The starting design, an 87-residue minibinder, sat with its four-stranded sheet against an archaeal Nudix hydrolase domain-containing protein.

Target sequence: MKKSSEHDELRPDREYPNAPRIGVGGVIIKEGRILMIKRAFEPGAGKWSIPGGMVEVGERLSEACAREVEEETGLEVEVLELINVFDMIDKDDQGRVQYHYVLVDFLAKPVGGAEKMSAEATEMKWVTHQEAKSLDMTKTARKAIEELFGGSVH

Starting binder sequence: EIDLSGLGEEGGSLAYEATNRRGNTLYFMAAARTDEEDGVIYARILVFVKDSDGEETVERVDLRAPLDDFDELLEQIEDVILDFIER

Co-folded model of the target and the binder:
């Protein structure tokens, strides 16, 4: 009798993964403004972020980005270009890898749909880049926005 | 004519909207940042051009100037904006 079946099945999908997870995010721009969402859940609850989520098996990265944006915001988007790819690796106080993502961020524009905030967000708003800089953002959202505006240059 | 006051010697950003000679709407999003180690201030301008059919394209312009010549950077930014407006 198996009593120690698959402890990984009892973990949150995001913690202590058995493989890196691939996530996508969309920096959505309309009329000089960036769409920001305020996260409802951990990690990063109460912080501002860009729409995004996990890539599903069988999806192209741009398809995953458009799907996650529509799910979270109601907007249909066209993915315009890649912004960045980076690792997010967080370790716990015992040195174990608690989170491991490969994050892929895209620039996108709305082409349809109607804004409808999902349950995963508590607020949604369009902000200028200057306004975004004053928001309490997740590190990953800040990194995507800074990269778009040349933050990879030292 | 063009309000660049969102940019300063410490960096910053601005947004600017205009119409070009063809009647297309242009959205400029400019950001600047300093690199004190290299003695340079950098700027990037994203230019979104929206035609009458709603088709939108993006162009990216990277600029730099010495930290002690911030006015040179502002002049370059203004020149880029005016060039797009005149297209």
């Amino acid at each position: 009798m198996k009593k120690s079946s698959e402890h990984d099945e009892l973990r949150p999908d995001r913690e202590y993964p058995n493989a890196p997870r691939i996530g996508v995010g969309g920096v959505i721009i309309k009329e000089g403004r960036i769409l920001m969402i305020k996260r409802a859940f951990e990690p990063g609850a109460g912080k501002w972020s860009i729409p995004g989520g996990m890539v599903e098996v069988g999806e192209r990265l741009s398809e995953a980005c458009a799907r996650e944006v529509e799910e979270e915001t109601g907007l249909e988007v066209e993915v315009l270009e890649l912004i960045n790819v980076f690792d997010m690796i967080d370790k716990d106080d015992q040195g174990r890898v608690q989170y491991h993502y490969v994050l892929v961020d895209f620039l996108a524009k709305p082409v349809g749909g109607a804004e409808k905030m999902s349950a995963e967000a508590t607020e949604m708003k369009w902000v200028t880049h200057q306004e975004a800089k004053s928001l309490d953002m997740t590190k990953t959202a800040r990194k995507a926005i800074e990269e778009l505006f040349g933050g990879s240059v030292h | 004519e063009i309000d660049l006051s969102g940019l300063g010697e410490e960096g910053g950003s601005l947004a600017y909207e205009a119409t070009n000679r063809r009647g297309n709407t242009l959205y400029f999003m400019a950001a600047a940042r300093t690199d004190e180690e290299d003695g340079v201030i950098y700027a990037r301008i994203l230019v979104f051009v929206k035609d009458s059919d709603g088709e939108e394209t993006v162009e990216r312009v990277d600029l730099r100037a010495p930290l002690d010549d911030f006015d040179e950077l502002l002049e370059q930014i203004e020149d880029v904006i005016l060039d797009f407006i005149e297209r």

At the center, binder residues M29, A31, L46 and F48 covered a hydrophobic patch formed by the target's I29, I34, L148 and F149. Around it, binder S13 hydrogen-bonded to a target helix, R33 and R44 reached the backbone near the target's C-terminus, and R60 paired with target E81. All structures and binding effects described here came from computation rather than measurement. Each round mutated the working design, the best binder up to that point.

## Round 1: position 46

The mutation L to V at position 46 shortened a side chain that rested on target L148 and F149. Computed binding went down sharply, and leucine stayed. The variant could not be placed reliably, suggesting that the shorter, branched valine failed to reach the hydrophobic patch.

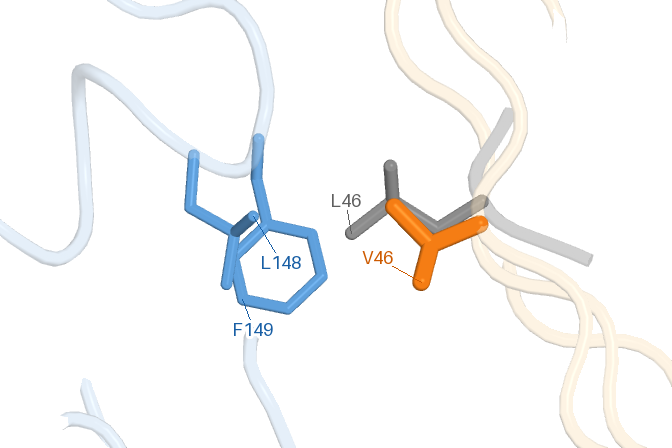
L to V at position 46 beside target L148 and F149, with the old side chain gray, the new one orange and target residues blue. Here and below, any dashes link polar atoms that lie close in one sampled model; the text goes by what most predictions agree on, which may be fewer bonds.

## Round 2: position 33

R to H at position 33 replaced an arginine hydrogen-bonded to the backbone of target G150. Predicted binding was improved, and histidine entered the working design. It bonded to the backbone of target F149 and G151 and lay against G150 and G151. Glycines leave the main chain exposed, which probably suited a compact polar ring.

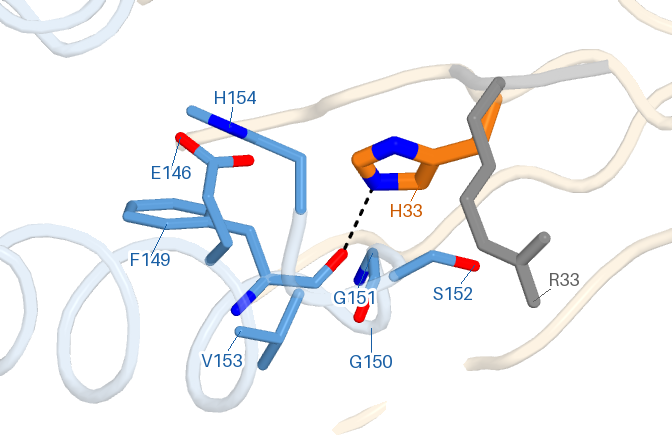
R to H at position 33, with the target stretch around F149, G150 and G151.

## Round 3: position 13

S to A at position 13 removed the hydroxyl from a residue hydrogen-bonded to target H129 and Q130. Predicted binding was greatly reduced, so serine remained. No dependable pose emerged. Alanine retains its backbone bonding groups, so the hydroxyl itself appeared to secure this edge.

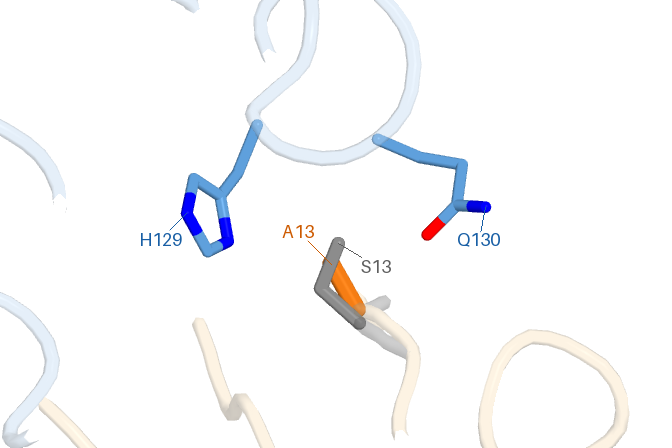
S to A at position 13, overlaid on the earlier pose beside target H129 and Q130.

## Round 4: position 55

E to D at position 55 shortened an acidic residue with no lasting target contact. Computed binding went up, and the mutation was kept. Aspartate only grazed target K109. Charge attraction may have helped, but so faint a contact did not fully explain the gain.

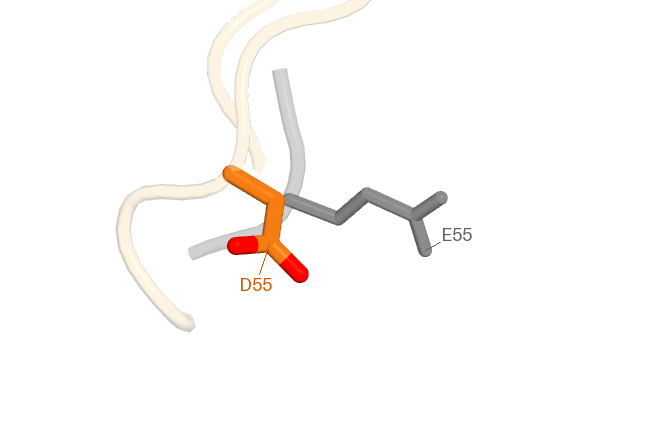
E to D at position 55, with the old binder overlaid on the new pose and no target residue near enough to draw.

## Round 5: position 31

A to L at position 31 enlarged a residue nestled against target F149. Computed binding went down steeply, and alanine was retained. The binder had no clear placement, perhaps because leucine needed more room than the closely fitting sheet allowed.

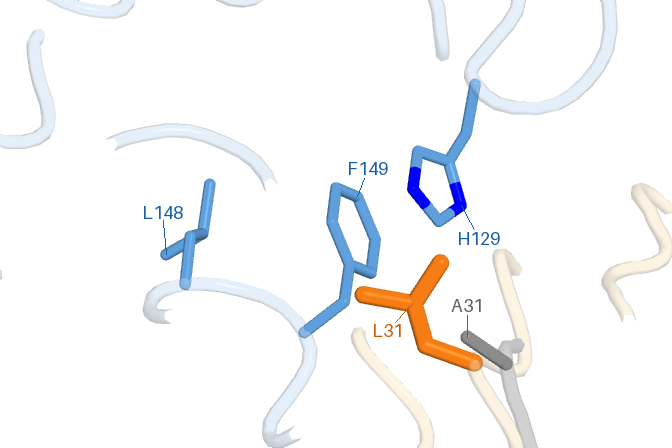
A to L at position 31, overlaid on the earlier pose near target H129, L148 and F149.

## Round 6: positions 28 and 60

F to I at position 28 came with R to K at position 60. The phenylalanine had no regular target partner, and the arginine by now only brushed target E81. Together the mutations improved predicted binding, and both were carried forward. K60 formed a salt bridge with target E81, while I28 stayed out of contact. The charge pair was a plausible cause, although neither mutation was tested alone.

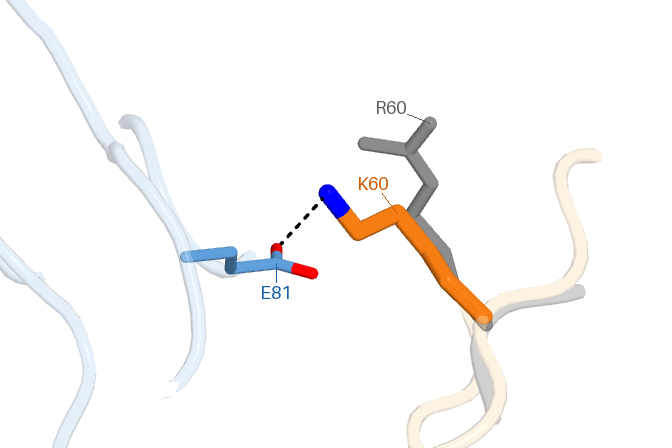
R to K at position 60 beside target E81.

## Round 7: position 15

A to P at position 15 altered a residue in faint contact with target T128. Predicted binding was reduced, and proline was set aside. It pressed against T128, but binder S13 lost its hydrogen bonds to target Q130. Proline lacks a backbone NH and fits strands poorly, so it may have distorted this one.

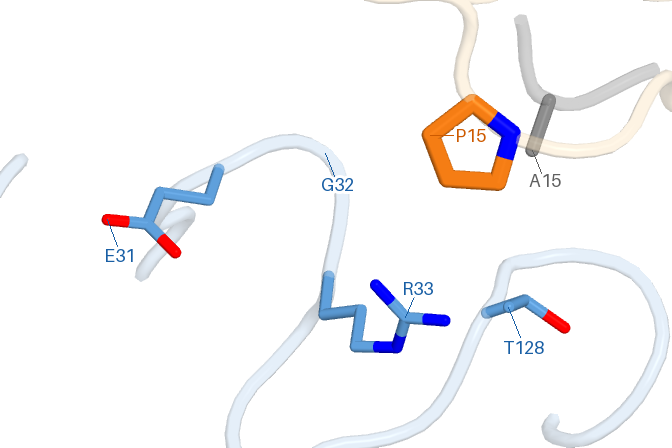
A to P at position 15, with target E31, G32, R33 and T128.

## Round 8: position 62

D to Y at position 62 put an aromatic ring where aspartate had made no persistent target contact. Computed binding went down a long way, leaving the working design as it was. No trustworthy pose was found, and the contacts offered no explanation.

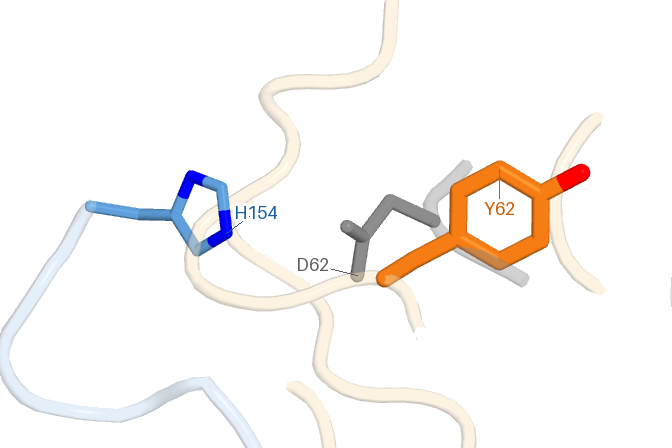
D to Y at position 62, overlaid on the earlier pose near target H154.

## Round 9: position 62

D to S at position 62 exchanged the same unpartnered aspartate for a small polar residue. This reduced predicted binding, and aspartate stayed. Serine also lacked a lasting contact. Elsewhere, the backbone of binder G11 gained a hydrogen bond to target K133, while binder R44 lost its bond to the backbone of target E147. Since both large and small neutral replacements fared worse, the negative charge may have mattered indirectly.

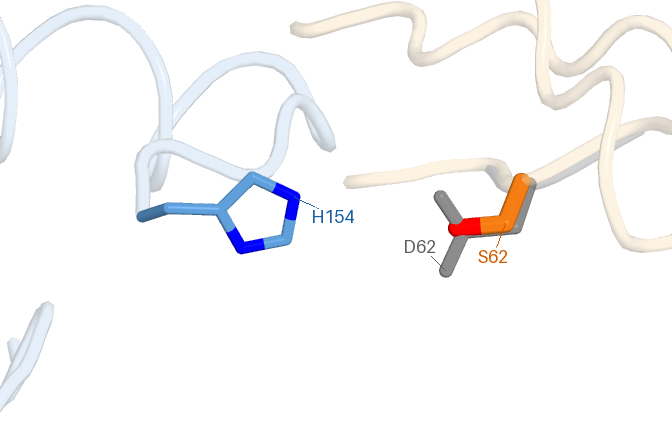
D to S at position 62 near target H154.

## Round 10: positions 35 and 44

D to Q at position 35 accompanied R to Y at position 44. The aspartate skimmed target H154, while the arginine bonded to the backbone of target E147 and L148 and lay along F149 and G150. Predicted binding was severely reduced, and neither mutation was kept. The variant lacked a reliable pose. Arginine suits the exposed carbonyls at a helix end, making its loss the likelier cause, though the effects could not be separated.

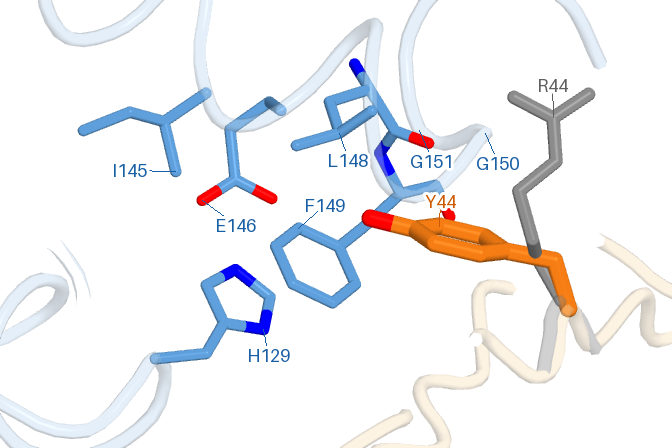
R to Y at position 44, overlaid on the earlier pose near target L148, F149 and G150.

## Round 11: positions 31 and 48

A to V at position 31 and F to M at position 48 changed residues touching target F149 and I29, respectively. Computed binding went down, and both were dropped. Those contacts survived, with V31 also reaching target H129 and M48 reaching target K30. However, binder M29 left target I29, and binder S13 lost hydrogen bonding to target Q130 in part while gaining it to H129. Bulk at position 31 may have nudged the sheet, consistent with round 5, but methionine could also have contributed.

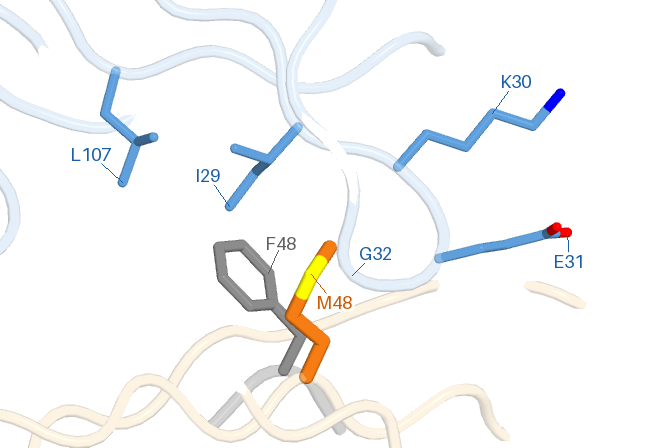
F to M at position 48, with target I29, K30 and L107.

## Round 12: positions 9 and 58

E to S at position 9 changed a loop residue without a stable target contact, and V to P at position 58 changed a strand residue lightly touching target L80 and L107. The pair reduced predicted binding drastically and was discarded. The binder's placement became uncertain. Proline may have disrupted the fourth strand, although a role for serine was not excluded.

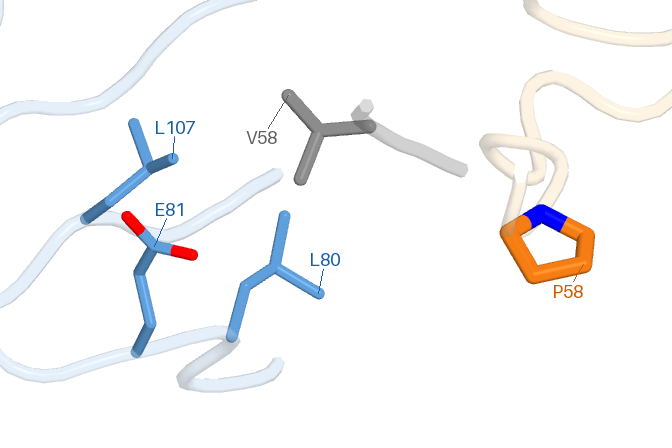
V to P at position 58, overlaid on the earlier pose beside target L80, E81 and L107.

## Round 13: positions 33 and 62

H to F at position 33 was combined with D to V at position 62. The histidine bonded to the backbone of target F149 and rested on G150 and G151, whereas the aspartate had no consistent partner. Computed binding went down heavily, and the working design stood. In a shifted pose, F33 retained only target G151, and V62 found no partner. Binder Y27 gained contact with target G32, but binder S13 lost backbone-mediated bonds to target Q130, and binder R44 left target F149. Losing either the polar ring or the charge could have been responsible.

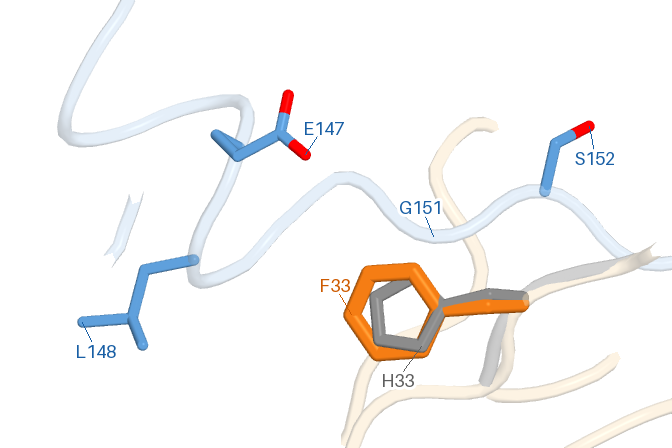
H to F at position 33, with the old binder overlaid on the new pose near target E147, L148, G151 and S152.

## Round 14: position 15

A to N at position 15 introduced an amide where alanine just reached target T128. Computed binding went up, and asparagine was adopted. It settled against T128 and hydrogen-bonded to the backbone of target G32, although the backbone of binder S13 lost its bond to target Q130. Unlike proline, asparagine probably added a polar anchor without straining the strand.

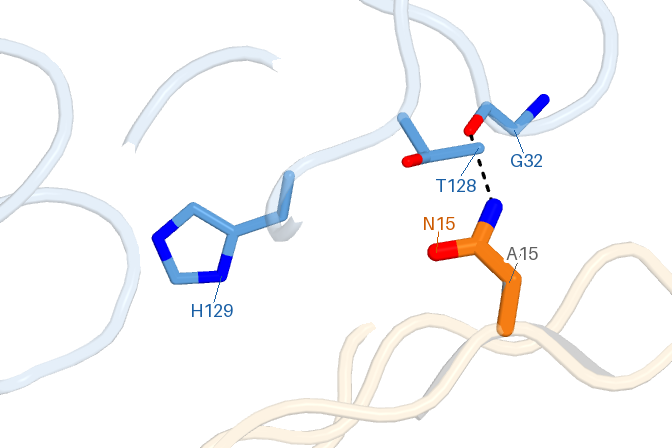
A to N at position 15, with target G32, T128 and H129.

## Round 15: position 60

K to F at position 60 replaced the lysine salt-bridged to target E81. Predicted binding was essentially unchanged, so lysine stayed. The ring lay against target E81, L107 and L148, and this broader packing apparently offset the lost charge pair.

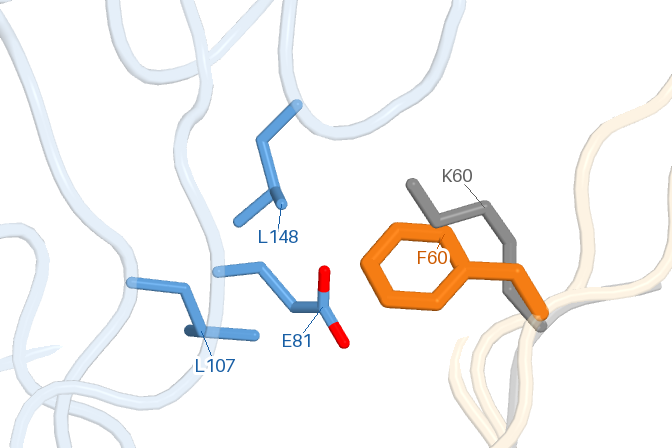
K to F at position 60, with target E81, L107 and L148.

## The final design

The best design came from round 14 and carried N15, I28, H33, D55 and K60. Its predicted binding was greatly improved over the start, and its interface was modelled with confidence.

Final binder sequence: EIDLSGLGEEGGSLNYEATNRRGNTLYIMAAAHTDEEDGVIYARILVFVKDSDGDETVEKVDLRAPLDDFDELLEQIEDVILDFIER

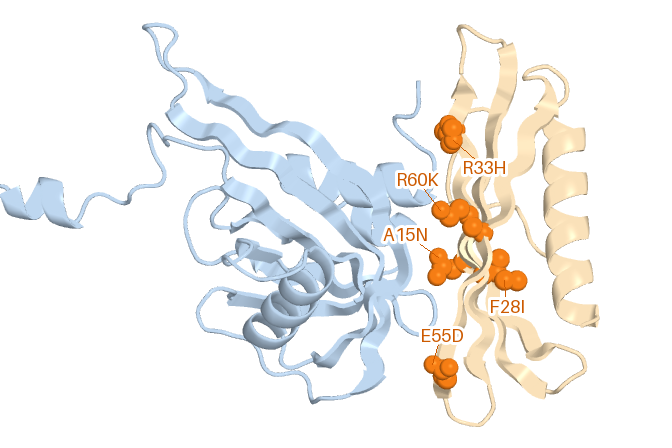
The final complex, with the target pale blue, the binder pale orange and side chains that differ from the start as orange spheres.

The predictions favored a closely fitted hydrophobic center, with binder M29, L46, F48 and a small A31 covering the patch around target I29 and F149. At its rim they favored hydrogen-bonding side chains: serine at binder position 13 for target Q130, and asparagine at 15 and arginine at 44 for exposed target backbone. Histidine at 33 suited the target's glycine loop. In the final model, binder K50, D55 and K60 supplied opposite charges for target E31, K109 and E81, respectively, although phenylalanine served about as well at 60.

The predictions disfavored shortening binder L46, enlarging A31, removing the S13 hydroxyl and placing proline in the strands. They also disfavored replacing D62, even though it made no lasting contact with the target.